Researcher: The target is an NADPH-dependent FMN reductase-like domain-containing protein from Eubacteriales.

Target sequence: MILNGNPKADYVEFDSYIEDLKQSLEYKSHKVKNIMLRNLQLHDCIGCYTCWLKTPGVCCFNDGIEDILKEYLAADVVILSSPIIMYYVSALLKRVNDRLLPLGHPFLVLRDHRMSHVQRYNRYPKTTLLLDNQKEFDRESFQLIELVYKKSVRGLAKIWSTKQNVEEITDEVVNI

Starting binder: QTKPEEKEEALKAFKKILKQILYGDPELAKKLIKKFEKALKDLDDDDFEDFQRFVFSLFFFSHFFFFFF

Modelled complex:
Amino acid sequence: MILNGNPKADYVEFDSYIEDLKQSLEYKSHKVKNIMLRNLQLHDCIGCYTCWLKTPGVCCFNDGIEDILKEYLAADVVILSSPIIMYYVSALLKRVNDRLLPLGHPFLVLRDHRMSHVQRYNRYPKTTLLLDNQKEFDRESFQLIELVYKKSVRGLAKIWSTKQNVEEITDEVVNI
Amino acid sequence: QTKPEEKEEALKAFKKILKQILYGDPELAKKLIKKFEKALKDLDDDDFEDFQRFVFSLFFFSHFFFFFF
């Protein structure tokens, strides 16, 4: 599954790169679902914890997030993709990442000397991040994004750049 | 239109959260704060709304330090 977090329809180069990646993966016989986040009307996460406390695994908003969560769980690999906007990922991508909360369980366990949530499901996809490098990507932005995503996304396996050609990413996807 | 007071308030929240997340690397926090201060001066209303959502998301991440992984 590829989540396209590009908020700007006139930034066609990013969307073309994502389509090229989809075609490269399909040429290698992968099944690819590409989801354009700007075409959805998703709410921000409001931090209500309804998906843990009142309706376990189900968000309080019925706005299409359920279909994304189902595709996420069905995938072998999820590619979270975004242009860099103000030294970070797009608000669209971050909105979806915050709404992954239903996939976790509220109970905590000690794992490898740190606390983490109990898994709600018996398997999760490998999650990856694909960032635009159209302008010089400064080191500070990458360090911030890497820190946040390593802490907030379970199973973050790889961070890619649009400086890489899509064939390189396609070859790497089988090794994560 | 976004008022200067709203930008200053959002920047205060951003600085506080960023220092908490990056307490082990205060020089990175200083560099990022400086970059965001400069960028905020010329933000239009739509981009400022996105920055406010980003700051809220960092606040949510700060709570994740205690609970999510």

Modeller: Every structure and every change in binding here is computed, with nothing measured.

Researcher: What does K35R do in the binder's second helix?

Modeller: The predicted effect is negative. K35 lies against target Y87 and E140 and forms a salt bridge with D138. Arginine keeps the charge, but the complex can no longer be placed reliably, so the cause is unclear.

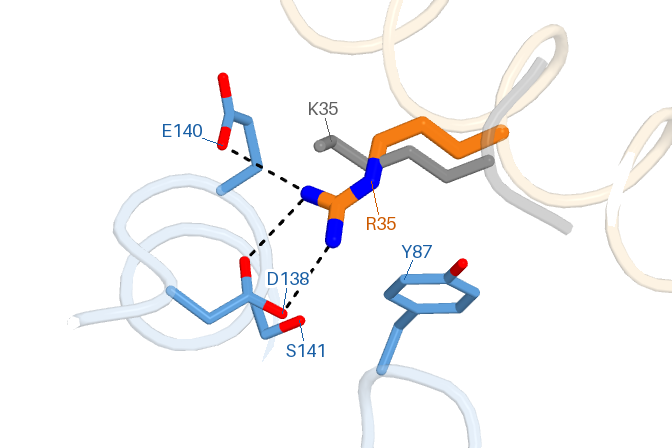
K35R near target Y87, D138 and E140, with the old side chain gray, the new one orange and target residues blue. Only one of the repeated predictions is pictured each time, with dashes for its possible hydrogen bonds; only those that persist from model to model count as bonds in the text.

Researcher: And K35E with D50S and F64S?

Modeller: This mutant ranks lower. Glutamate puts negative charge where lysine paired with an acid, while the serines replace side chains touching target A91 and L101. Any of these could matter, and the binding arrangement is again uncertain.

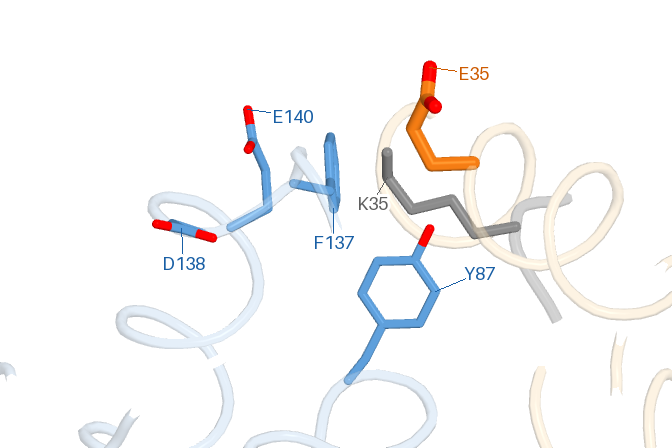
K35E with target Y87, D138 and E140.

Researcher: What about F54V, in the third helix?

Modeller: Predicted affinity increases greatly, making this the baseline. Phenylalanine touches target Y88, while valine reaches A91 too. The binder shifts: its L18 meets target L144, I21 meets V148, and D47 forms a salt bridge with K8, though F60 and F61 lose contacts. The smaller side chain probably lets the helices settle better.

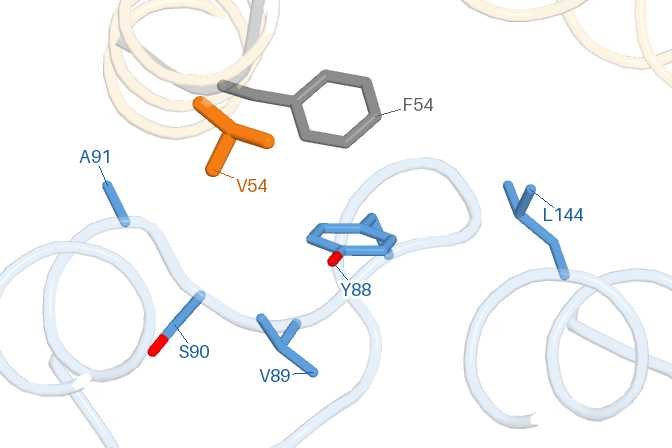
F54V with target Y88, A91 and L144.

Researcher: How does F65H fare?

Modeller: Predicted binding is essentially unchanged, and the baseline stays. Histidine gives up phenylalanine's contact with target V148 and finds no lasting replacement, so that contact seems dispensable here.

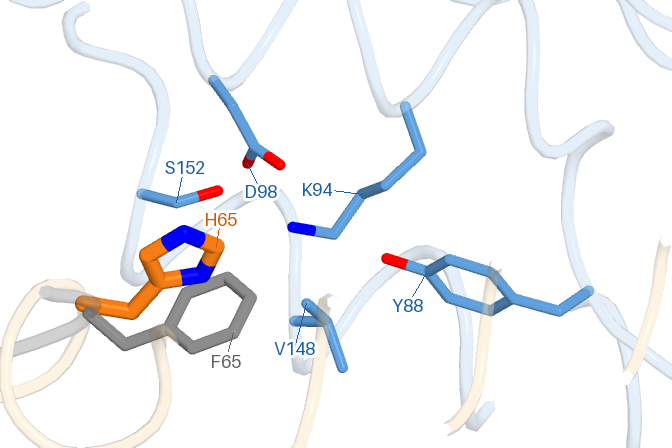
F65H with target V148 and S152.

Researcher: Suppose we combine A39Y, L43R and V54T.

Modeller: The modelled interaction gets weaker. Tyrosine loses alanine's contact with target M86, although R43 retains leucine's. T54 still touches target Y88 and hydrogen-bonds to the A91 backbone, but binder D50 leaves target S90. Added polarity may suit this largely nonpolar patch poorly.

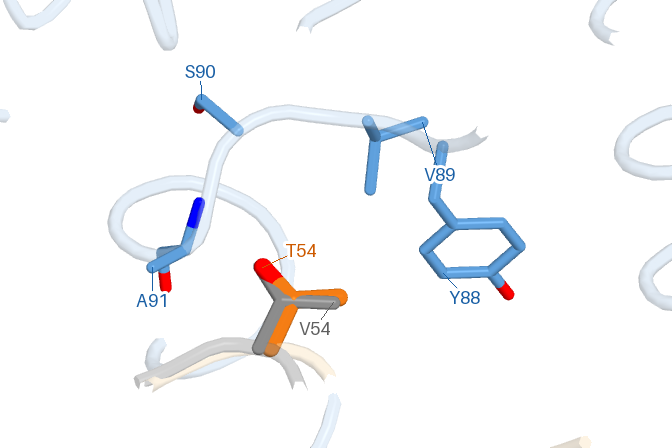
V54T with target Y88, S90 and A91.

Researcher: What happens with L28F, L58W and F68G?

Modeller: They are predicted to improve binding, and all enter the baseline. F28 keeps leucine's contacts with target E140 and Q143. The larger W58 retains target Y88 and K94 and adds V148. Glycine gives up target L101 and V153, only grazing H117. Binder F14 now meets target Y87 and L144, and I21 joins it at L144, while S57 loses its hydrogen bond to D98. Broader hydrophobic contact may explain the gain, but no single edit can be credited.

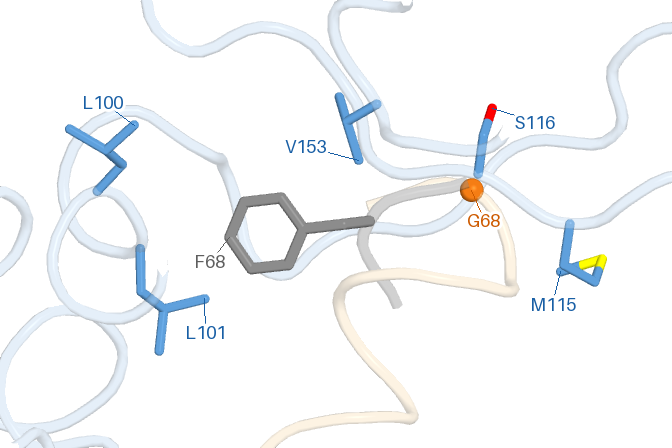
F68G with target L100, L101 and V153.

Researcher: How about F28I, L40F and F66A?

Modeller: Predicted affinity decreases sharply. I28 loses target E140 and Q143, F40 stays on M86, and A66 drops a faint contact with K151. Binder F14 and I21 both leave target L144, which may outweigh new contacts made by binder S57 and F69.

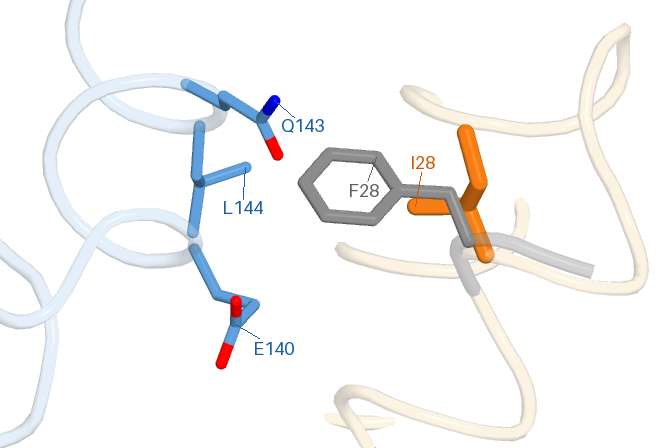
F28I with target E140, Q143 and L144.

Researcher: And W58R, F61Y and F69D together?

Modeller: That mutant ranks lower. The binder moves, and R58 touches target I46 instead of Y88, K94 and V148. Y61 trades target C45 and D98 for glancing contacts. D69 lacks the earlier backbone hydrogen bond to target V153 and just brushes K126. Replacing aromatic rings with charges plausibly unsettles the fit.

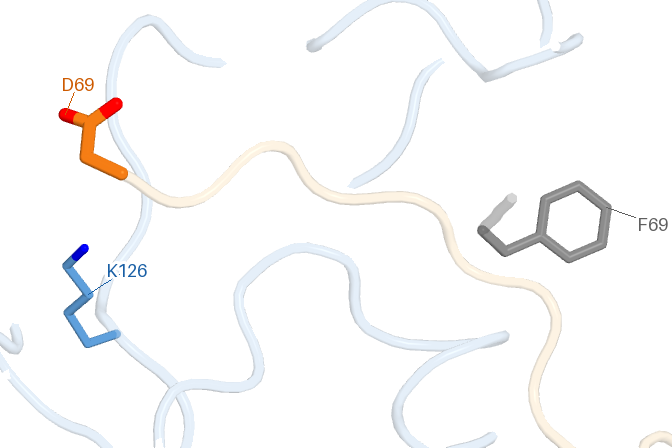
F69D near target K126, with the old binder superimposed on the new pose.

Researcher: What do L43V, F60L and F67H give?

Modeller: The modelled interaction gets stronger, so this becomes the baseline. V43 keeps the contact with target M86. L60 rests against target I46, which phenylalanine only skimmed, and H67 reaches L108, where phenylalanine had no stable partner. Smaller side chains may fit these sites better, though their contributions cannot be separated.

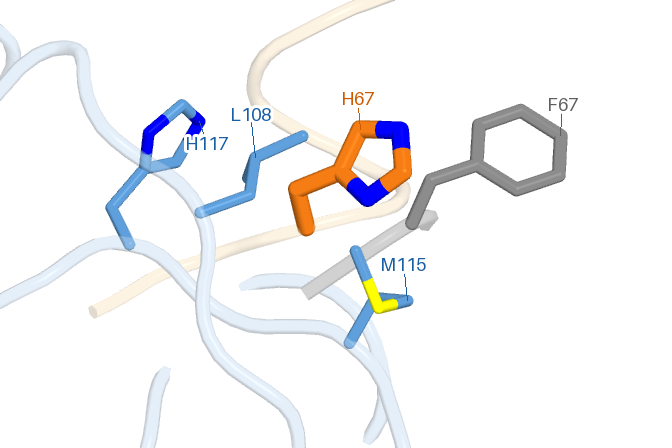
F67H with target L108, M115 and H117.

Researcher: What about L22I, A39P and V54A?

Modeller: The predicted effect is strongly negative. I22 makes fuller contact with target L147, but P39 moves from M86 to Y87, and A54 keeps A91 while losing Y88 and K94. Binder F36 and L40 also leave target M86. Proline may distort the second helix, and alanine may be too small at 54.

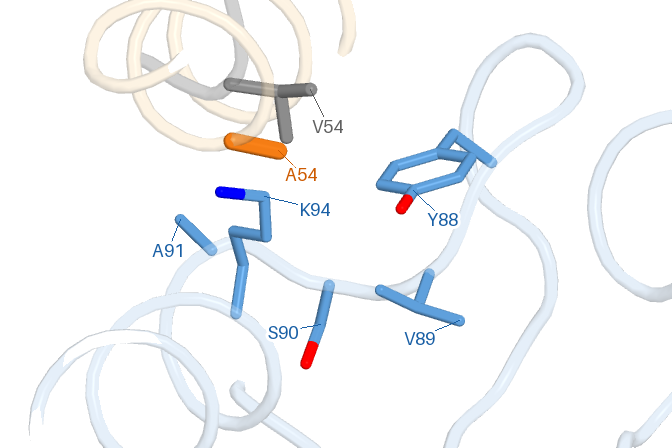
V54A with target Y88, A91 and K94.

Researcher: How do L32M, W58L and F65H compare?

Modeller: They are predicted to impair binding. M32 loses target L144, as do binder F14 and I21, although F28 and F36 move onto it. L58 keeps only target K94. H65 gives up target V148 and a backbone hydrogen bond to S152. Since F65H alone was neutral on an earlier baseline, the other edits are likelier causes.

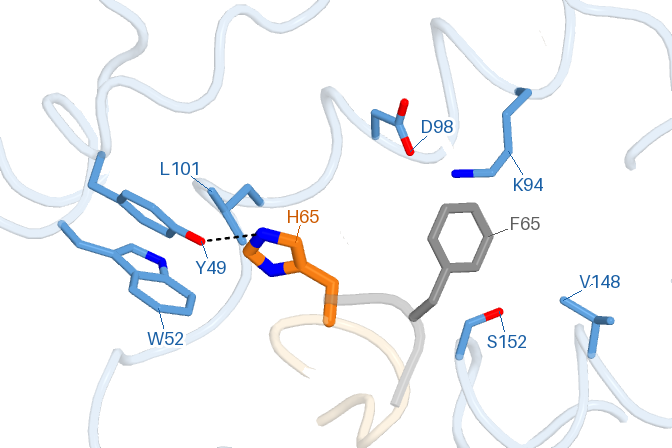
F65H with target V148 and S152.

Researcher: And F66A by itself?

Modeller: It ranks about level with the baseline, which stays. Phenylalanine merely grazes target M115 and K151, and alanine still grazes K151. The ring seems to add little, which also suggests that F28I or L40F drove the earlier drop.

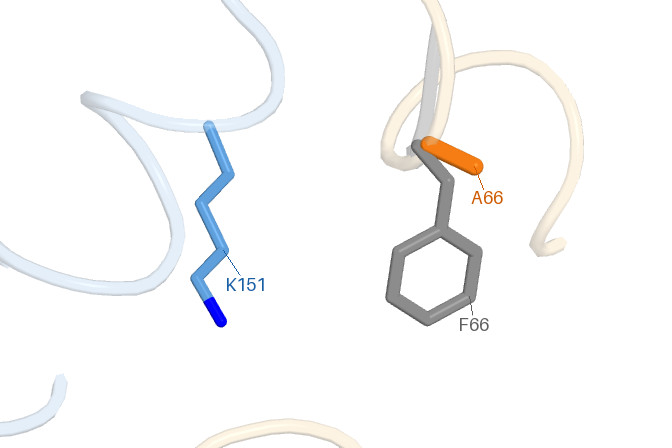
F66A beside target K151.

Researcher: Suppose we take F28L, L32F and R53I.

Modeller: The modelled interaction gets much weaker. L28 keeps target Q143 but loses E140, and F32 trades Y87 for Q143. I53 stays against target A91 and escapes the like charge of R95, but forfeits the salt bridge to D44. Binder F14 also leaves target Y87. Disturbed packing and the lost charge pair could both contribute.

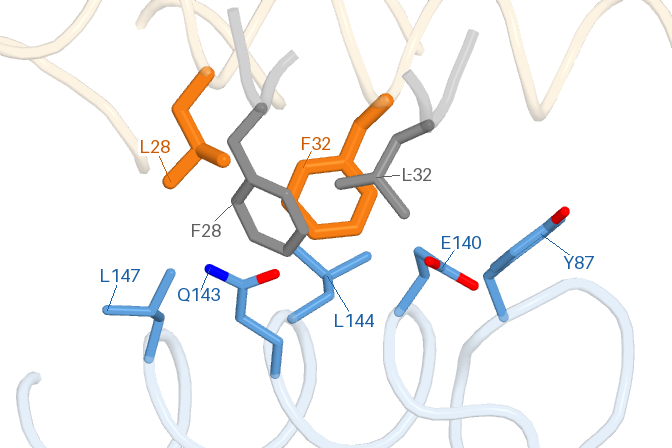
L32F and F28L with target Y87, E140, Q143 and L144.

Researcher: What do F51L, R53Q and F69K do?

Modeller: Predicted affinity decreases. L51 still touches target M86. Q53 hydrogen-bonds to target R95 but loses the D44 salt bridge. K69 abandons the ring's contacts with target L103, G104 and Y124, and binder G68 loses its backbone hydrogen bond to target H117, suggesting a looser tail.

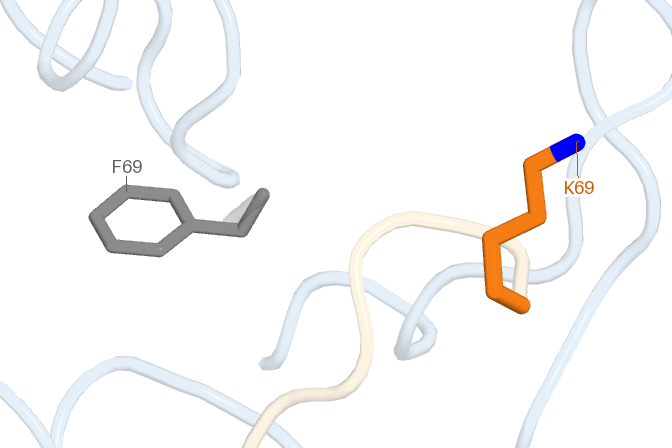
F69K with the old binder overlaid on the new pose and no target residue near enough to draw.

Researcher: How about Q20R, D50R and L60K?

Modeller: This mutant ranks far lower. R20 loses a slight contact with target K151, and K60 scarcely reaches I46. D50 sits against target I85, S90 and A91, hydrogen-bonding to the A91 backbone. Arginine keeps only I85 of these and turns toward target P7 and K8, where like charges may repel. Binder F14 and I21 lose target L144 too.

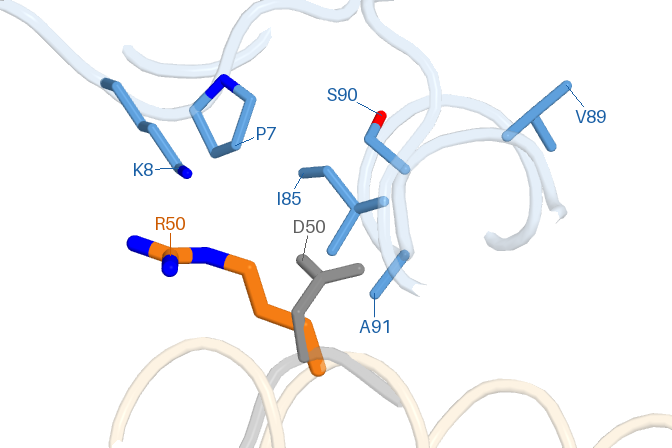
D50R with target P7, K8, I85 and A91.

Researcher: And F14Y, K31V and L40D?

Modeller: They are predicted to impair binding severely. Y14 only skims target Y87 and L144, which phenylalanine rests against. V31 still touches target E140 but cannot form lysine's salt bridge. D40 loses target M86, as does neighbouring binder A39. A charge beside that methionine is probably unfavourable, though all these edits could contribute.

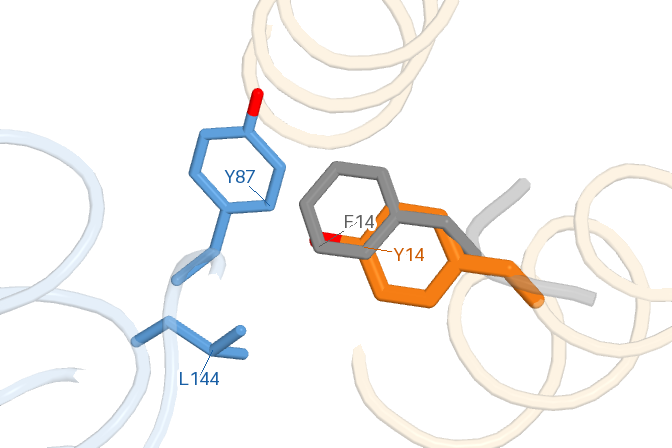
F14Y with target Y87 and L144.

Researcher: Which design comes out best overall?

Modeller: The one carrying L28F, L43V, F54V, L58W, F60L, F67H and F68G. It ranks far higher than the start, and its predicted interface is confident.

Final binder: QTKPEEKEEALKAFKKILKQILYGDPEFAKKLIKKFEKALKDVDDDDFEDFQRVVFSWFLFSHFFFHGF

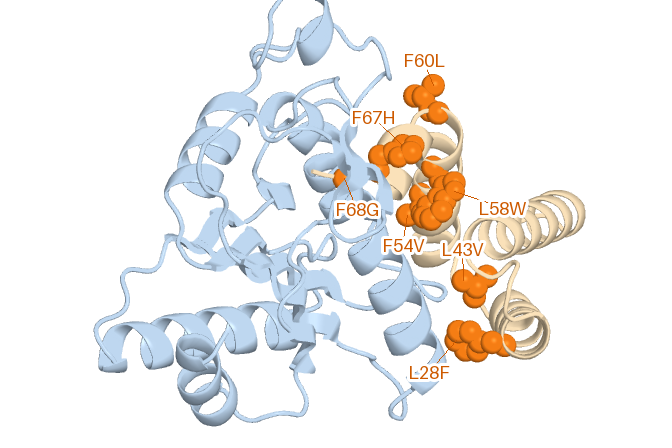
The final complex, with the target pale blue, the binder pale orange and side chains that differ from the start as orange spheres.

Researcher: What does this target want from a binder?

Modeller: The predictions favor broad hydrophobic coverage. Binder F14, L18, I21 and L32 gather around target L144, with F28 nearby against E140 and Q143. Binder F36, A39, L40, V43 and F51 surround target M86. Beside target Y88, the clearest single preference is valine over phenylalanine at binder position 54, and the best design pairs it with a large aromatic, W58. Further along, nonpolar L60, F61, F64 and F69 cover target I46, C45, L101 and L103, while positions 65 and 66 appear tolerant.

The favored design also matches charges: binder K31 and K35 with target E140, D47 with K8, and R53 with D44, while D50 hydrogen-bonds to the target backbone.

The predictions argue against arginine at binder position 35. More tentatively, because these edits came in groups, they discourage proline in the second helix, alanine at 54, positive charge at 50, loss of R53, and charged side chains at 40, 58, 60 or 69.